The target was the sulfurtransferase complex subunit TusD from a Gammaproteobacteria bacterium.

Target sequence: MTTFVCINNLSDFSNDLESPKIFVKERLSGEKISGLFFYSNAVNEFLNEARLTEWLEYSLSEEIPVYACRNSLIKRNISEKINPLINVVGLGQLIEGVLNNNKTIVIGSL

The binder was a nanobody, a single antibody domain, and both chains are numbered sequentially.

Starting binder sequence: QVQLQESGGGLVQTGGSLRLSCKASGRDGDPIGVAWSRQAPGKQREFVASIFDDNDPEYYSGSVKGRFTVSRDNAKETVYLQMNDLKPEDSAVYYCAAFKGDKPFGIRTFYTYWGRGTQVTVSS

The calls of tighter or weaker binding below rest on interface scores from predicted structures; neither the structures nor the outcomes were measured.

Trial 1 joined two mutations in CDR3, the binder's longest loop: Phe99Tyr and Phe110Trp. The pair was predicted to bind much more weakly than the parent, the starting design, which therefore stayed in place. In the parent, Phe99 lay against Val98 and Leu99 on a target helix. Phe110 covered Val98 along with Thr104 and Val106 on a neighboring strand, and its backbone hydrogen-bonded with that of Thr104. With both rings changed, the model gave no reliable placement, so there were no new contacts to read. Tyrosine's added hydroxyl and tryptophan's larger bulk may both have suited this nonpolar surface poorly, but the trial can't separate them.

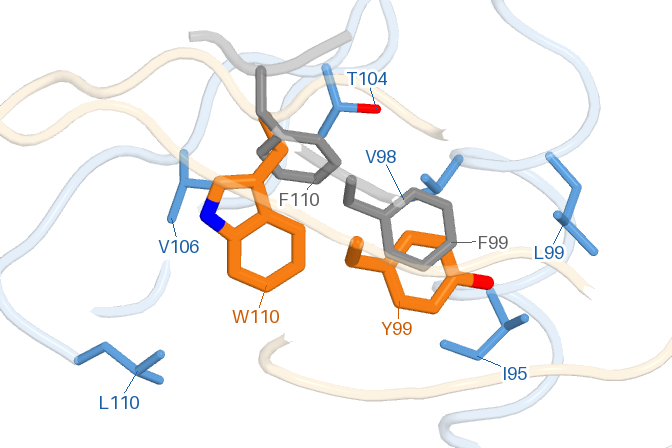
Phe99Tyr and Phe110Trp near target residues Val98, Leu99, Thr104 and Val106, with the old side chains in gray, the new ones in orange and the target in blue. These views use one predicted model apiece and draw its polar contacts as dashes; the discussion ignores those that don't recur across predictions.

Trial 2 kept Phe99Tyr and combined it with Thr112Ser, also in CDR3. This double mutant was predicted to bind much more weakly, and the parent was unchanged. The parent's Thr112 side chain hydrogen-bonded to the backbone of the target's Val98, while its own backbone paired with that of Asn102. Serine keeps the hydroxyl and drops only a methyl group, so it could in principle have made the same bond. The prediction again lacked a trustworthy pose, however, and the contacts can't say which mutation mattered more.

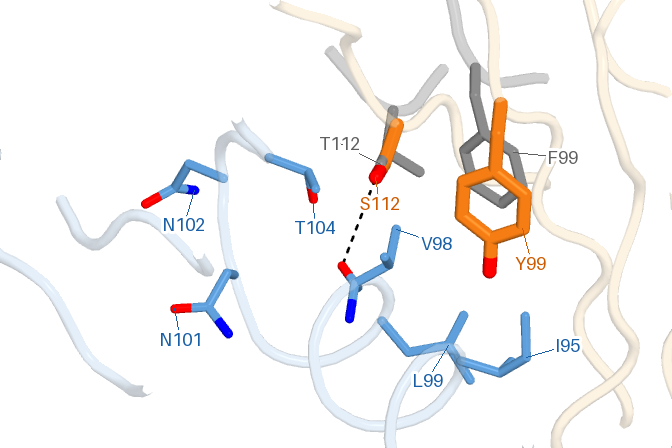
Phe99Tyr and Thr112Ser, shown with target residues Val98, Leu99 and Asn102.

In trial 3 the CDR3 mutations were Phe99Asp and Arg108His. Together they were predicted to bind much more weakly, leaving the parent as it was. Position 99 faced the greasy pair Val98 and Leu99, and a negatively charged aspartate would be expected to sit badly there. Arg108 had touched the target through its backbone, which was hydrogen-bonded with that of Val106. No dependable pose emerged, so the share owed to histidine stayed unknown.

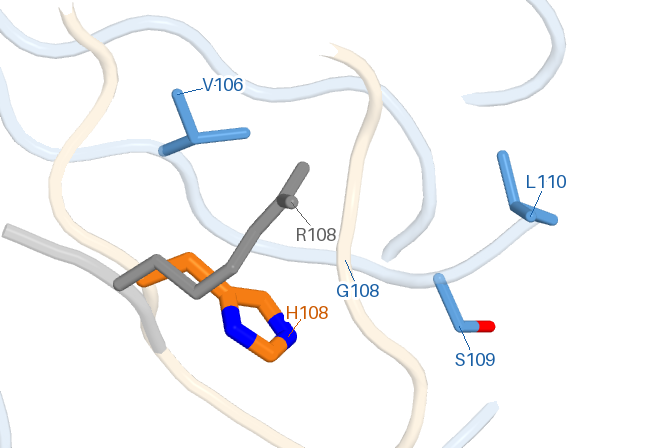
Arg108His, with target residues Val106, Gly108, Ser109 and Leu110.

Trial 4 changed Arg108Glu and Phe110Asn, two more CDR3 positions. The combination was predicted to bind much more weakly than the parent, which was kept. Phe110 had been the ring spread over the target's Val98, Thr104 and Val106; asparagine is smaller and polar, and probably could not replace that nonpolar cover. At 108, the mutation reversed the side chain's charge. Once more the pose was unreliable, and the two effects could not be told apart.

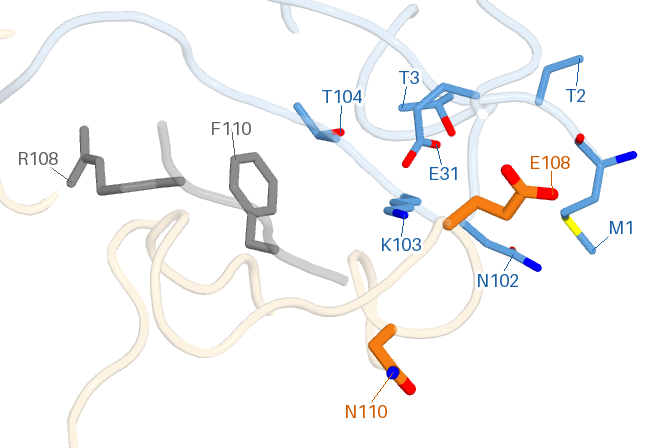
Phe110Asn and Arg108Glu laid onto the earlier design's pose, with target residues Asn102, Lys103 and Thr104 among those drawn.

Trial 5 was a single mutation in CDR1, Val34Asn. It was predicted to bind more weakly, by a plain margin, so the parent held. Neither valine nor asparagine made a steady contact with the target. What changed lay elsewhere: the Thr112 side chain lost its hydrogen bond to the backbone of Val98. The effect therefore looked indirect, perhaps because a polar amide had replaced a nonpolar side chain within the binder, though the contacts don't show how.

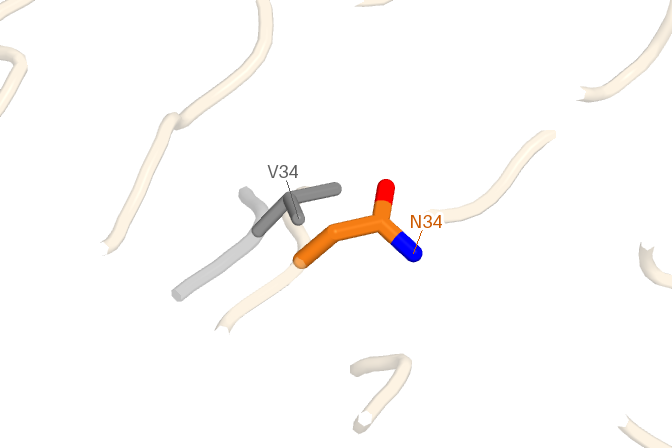
Val34Asn in the binder, with no target residue close enough to be drawn.

Trial 6 altered two neighbors in CDR3, Phe105Gly and Gly106Val. The double mutant was predicted to bind more tightly, a plain gain, and it became the new parent. Position 105 had no steady target contact before or after. At 106, the backbone hydrogen bond with the target's Gly108 survived, and the new valine side chain reached Asp12 and Phe13 in a target loop. The Arg108 side chain also gained a hydrogen bond to the backbone of Gly108. Against this, Phe110 lost its contacts with Val98 and Thr104. Valine's nonpolar surface beside Phe13 is a likely contributor, but the mutations were never tried apart.

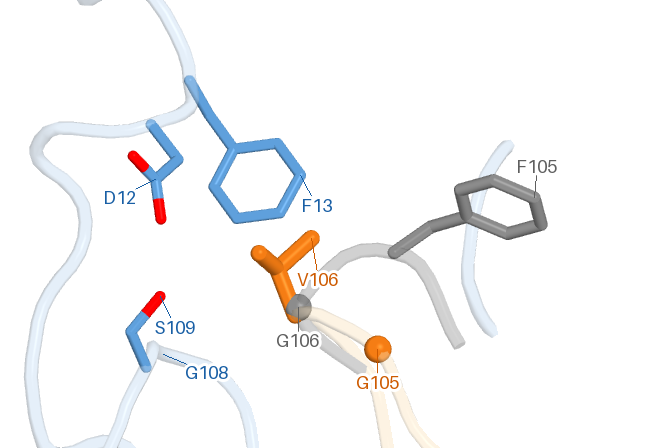
Gly106Val and Phe105Gly, with target residues Asp12, Phe13, Gly108 and Ser109.

Trial 7 tested Tyr111Asp alone, still in CDR3. It was predicted to bind much more weakly than the new parent, which stayed. Tyr111 had rested against Lys103 on the target. Opposite charges might have been expected to help aspartate here, yet the model found no reliable pose. The likelier reading is that the short acid could not make up for the lost aromatic surface.

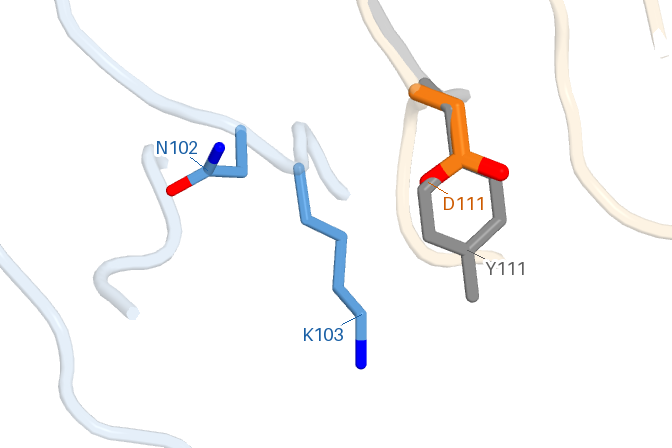
Tyr111Asp laid onto the earlier design's pose, with target residues Asn102 and Lys103.

Trial 8 moved to CDR1 with Ala35Tyr. The mutation was predicted to bind more weakly, again plainly, and the parent was retained. Ala35 had touched the target's Leu99; the larger tyrosine touched both Val98 and Leu99. That local gain came with rearrangement nearby, as Phe99 swapped Leu99 for Thr104 and Tyr59 lost its contact with Gly92. A plausible reason is crowding: the bulky ring took room that Phe99 had been using.

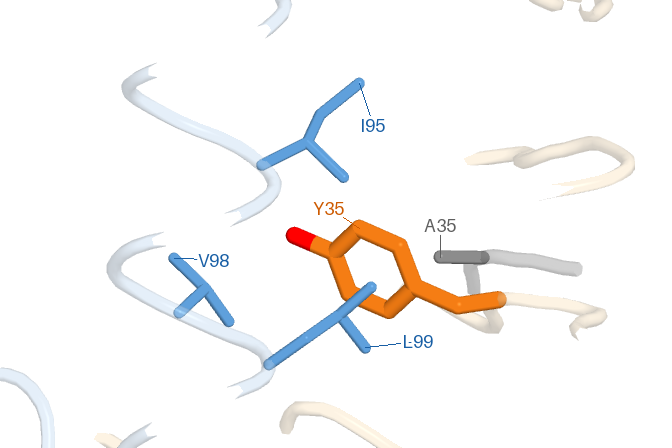
Ala35Tyr, with target residues Ile95, Val98 and Leu99.

In trial 9, Val106His and Tyr111Gln were made together in CDR3. They were predicted to bind much more weakly, so neither was carried forward. Histidine kept valine's contacts with Asp12 and Phe13, kept the backbone bond with Gly108 and added a hydrogen bond to Asp12. At 111, by contrast, glutamine only grazed Asn102 and Lys103, and the backbone bond between Thr112 and Asn102 disappeared. Losing the aromatic ring at 111 may account for part of the drop, but the pairing leaves histidine's own effect open.

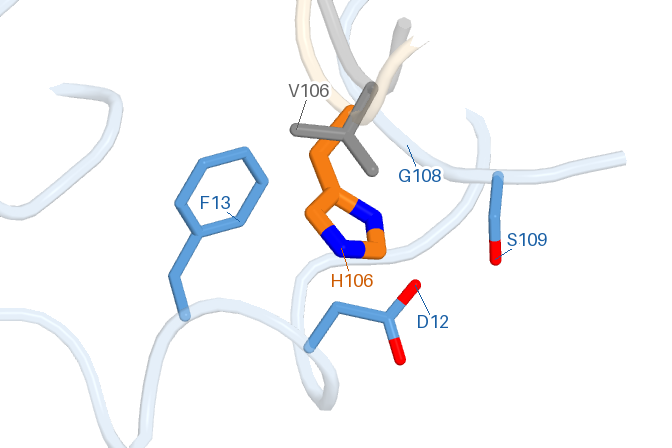
Val106His, with target residues Asp12, Phe13, Gly108 and Ser109.

Trial 10 coupled Tyr59Arg in CDR2 with Phe110Trp in CDR3. The pair was predicted to bind more weakly, by a plain margin, and the parent remained. Tyr59 had lain along the target helix at Leu91, Gly92 and Ile95, with its side chain hydrogen-bonded to the backbone of Gly92. Arginine kept only Leu91. Tryptophan at 110 held the same contacts as phenylalanine in this parent, namely Val106 and the backbone bond with Thr104. The visible losses thus sat at 59, where a charged, flexible chain seems a poor stand-in for an aromatic ring.

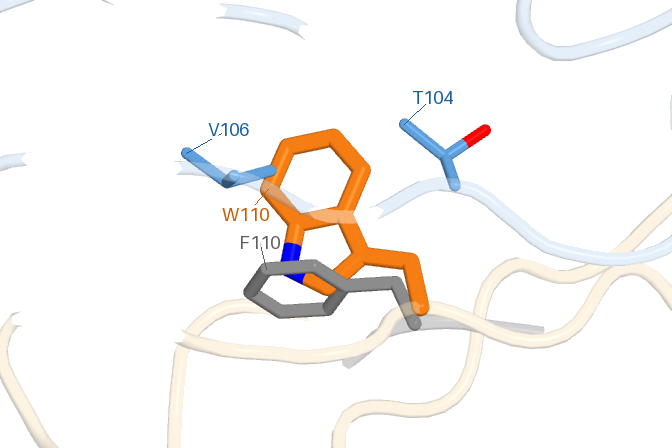
Phe110Trp, with target residues Thr104 and Val106.

Trial 11 made one mutation in CDR3, Arg108Tyr. It was predicted to bind more tightly, a plain improvement, and it became the parent for what followed. Arginine's side-chain hydrogen bond to the backbone of Gly108 was given up, while the backbone bond with Val106 persisted. The tyrosine side chain now lay against Val106, and Phe110 regained Val98 and Thr104. Exchanging a charged chain for an aromatic one probably suited this nonpolar strand better.

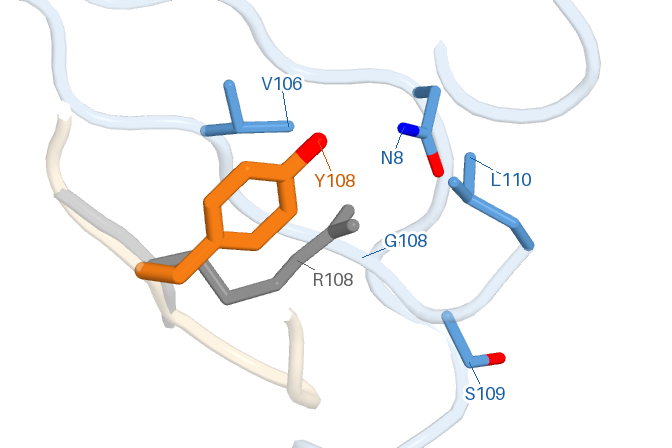
Arg108Tyr, with target residues Val106, Gly108, Ser109 and Leu110 among those drawn.

Trial 12 combined Tyr59Leu in CDR2 with Phe110Tyr in CDR3. The double mutant was predicted to bind much more weakly than the parent, which did not change. Leucine still met Leu91 and Ile95 but lost Gly92, including the hydrogen bond that tyrosine's side chain had made there. Tyr110 kept Val106 and the backbone bond with Thr104, but lost its side-chain contacts with Val98 and Thr104. Phe52 gained a contact with Ile95, evidently not enough to compensate. Leucine has no hydroxyl to replace the lost bond, though the damage can't be divided between the two sites.

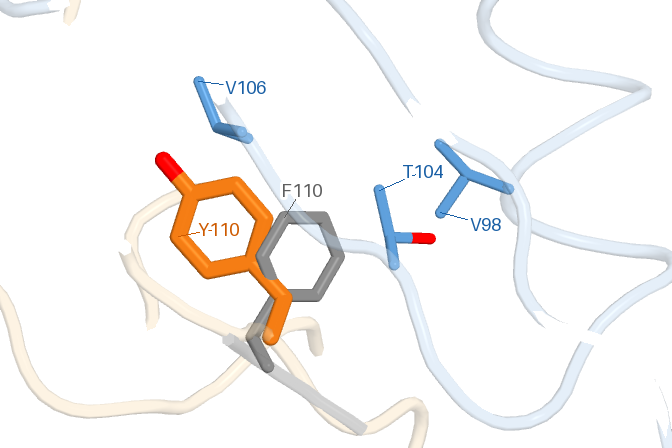
Phe110Tyr, with target residues Val98, Thr104 and Val106.

Trial 13 set Tyr59Arg beside Phe110Tyr. This pair, too, was predicted to bind much more weakly, and the parent stood. The parent's Tyr59 contacts with Leu91, Gly92 and Ile95, and those of Phe110 with Val98, Thr104 and Val106, could not be followed, since the variant had no dependable pose. Two aromatic contact points had been altered at once, one gaining a charge and the other a hydroxyl, and the model doesn't say which did more harm.

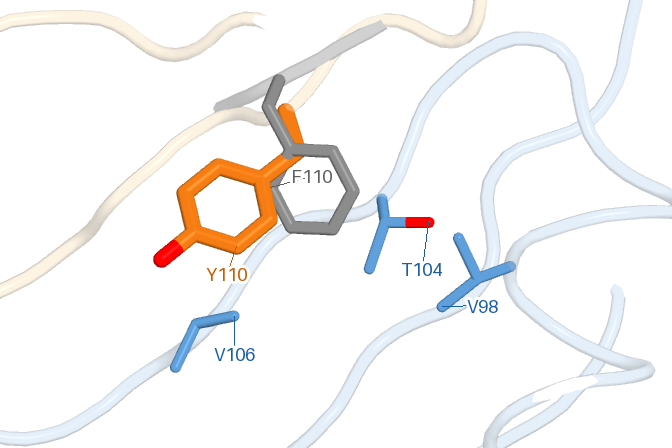
Phe110Tyr, with target residues Val98, Thr104 and Val106.

In trial 14 the mutations were Ser50Glu in CDR2 and Phe110Tyr in CDR3. They were predicted to bind much more weakly together, and the parent was kept. Ser50 had made only a slight contact with the target's Ile95, whereas glutamate pressed against it more fully. Tyr110 retained every contact listed for Phe110. The contact pattern therefore doesn't explain the size of the loss; a negative charge set against nonpolar Ile95 is one possible cause.

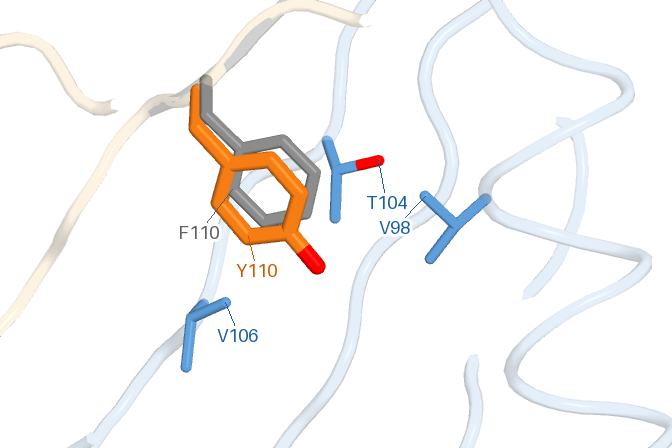
Phe110Tyr, with target residues Val98, Thr104 and Val106.

Trial 15 brought together Tyr108Phe and Thr109Leu in CDR3. The result was predicted to bind much more weakly, so the parent was left alone. The whole pose shifted. Position 108 lost Val106, including the backbone bond, and position 109 lost Lys103. Thr112 lost its bonds to Val98 and Asn102, and Tyr59 came away from Ile95, while Phe47 gained Glu96 and Phe52 gained Ile95. Removing two hydroxyls made this stretch less polar, but the contacts don't reveal which change moved the loop.

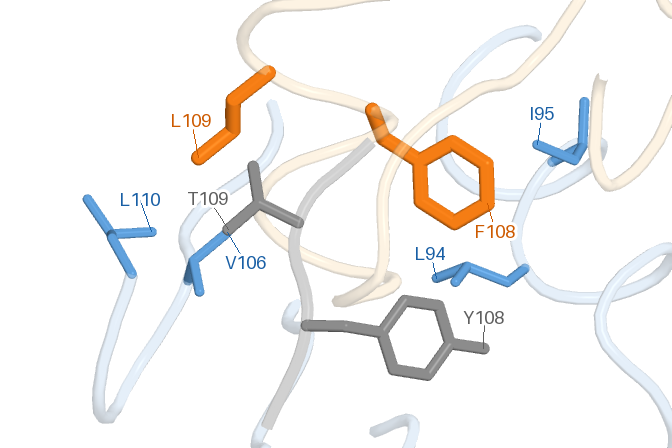
Tyr108Phe and Thr109Leu, with the old binder laid onto the new pose and target residues Leu94, Ile95, Val106 and Leu110.

Trial 16 was Phe110Ile on its own. It was predicted to bind much more weakly, and the parent was retained. Isoleucine kept Val106 and the backbone bond with Thr104, but its side chain no longer reached Val98 or Thr104. Being nonpolar was apparently not sufficient here; the flat aromatic ring seems to have supplied cover that a branched chain could not.

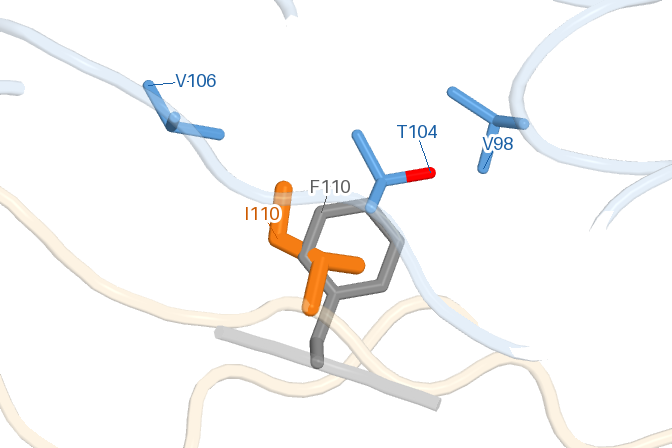
Phe110Ile, with target residues Val98, Thr104 and Val106.

The best design overall was the parent from trial 11, carrying Phe105Gly, Gly106Val and Arg108Tyr. It was predicted to bind much more tightly than the starting design.

Final binder sequence: QVQLQESGGGLVQTGGSLRLSCKASGRDGDPIGVAWSRQAPGKQREFVASIFDDNDPEYYSGSVKGRFTVSRDNAKETVYLQMNDLKPEDSAVYYCAAFKGDKPGVIYTFYTYWGRGTQVTVSS

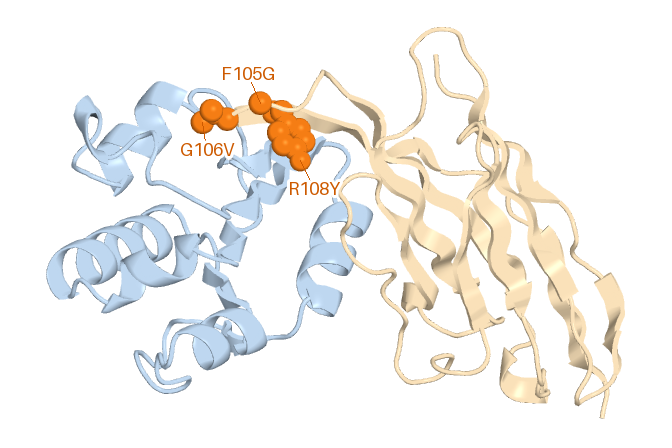
The whole final complex, with the target in pale blue, the binder in pale orange and the side chains that differ from the start as orange spheres.

What did this target want from a binder? The predictions favored a CDR3 that ran along the strand from Lys103 to Ile107 and covered the neighboring helix at Val98 and Leu99. Position 110 looked best as phenylalanine: isoleucine alone was much weaker in prediction, while tryptophan, tyrosine and asparagine failed only in company. Tyrosine was favored at 108, over arginine in a direct test. An aromatic side chain was also favored at 111, beside Lys103, where aspartate alone cost a great deal.

Valine at 106 suited the loop around Phe13, though its gain was shared with glycine at 105. Keeping Phe99, Tyr59, Thr109 and Thr112 was the safer course, with the caution that their replacements were tested only in pairs. In CDR1, the predictions favored small Ala35 over tyrosine and nonpolar Val34 over asparagine. The things to avoid were charge against the greasy helix, extra bulk at 35, and the assumption that one added contact makes a better binder: histidine at 106 and tyrosine at 35 each gained one in variants predicted to be weaker.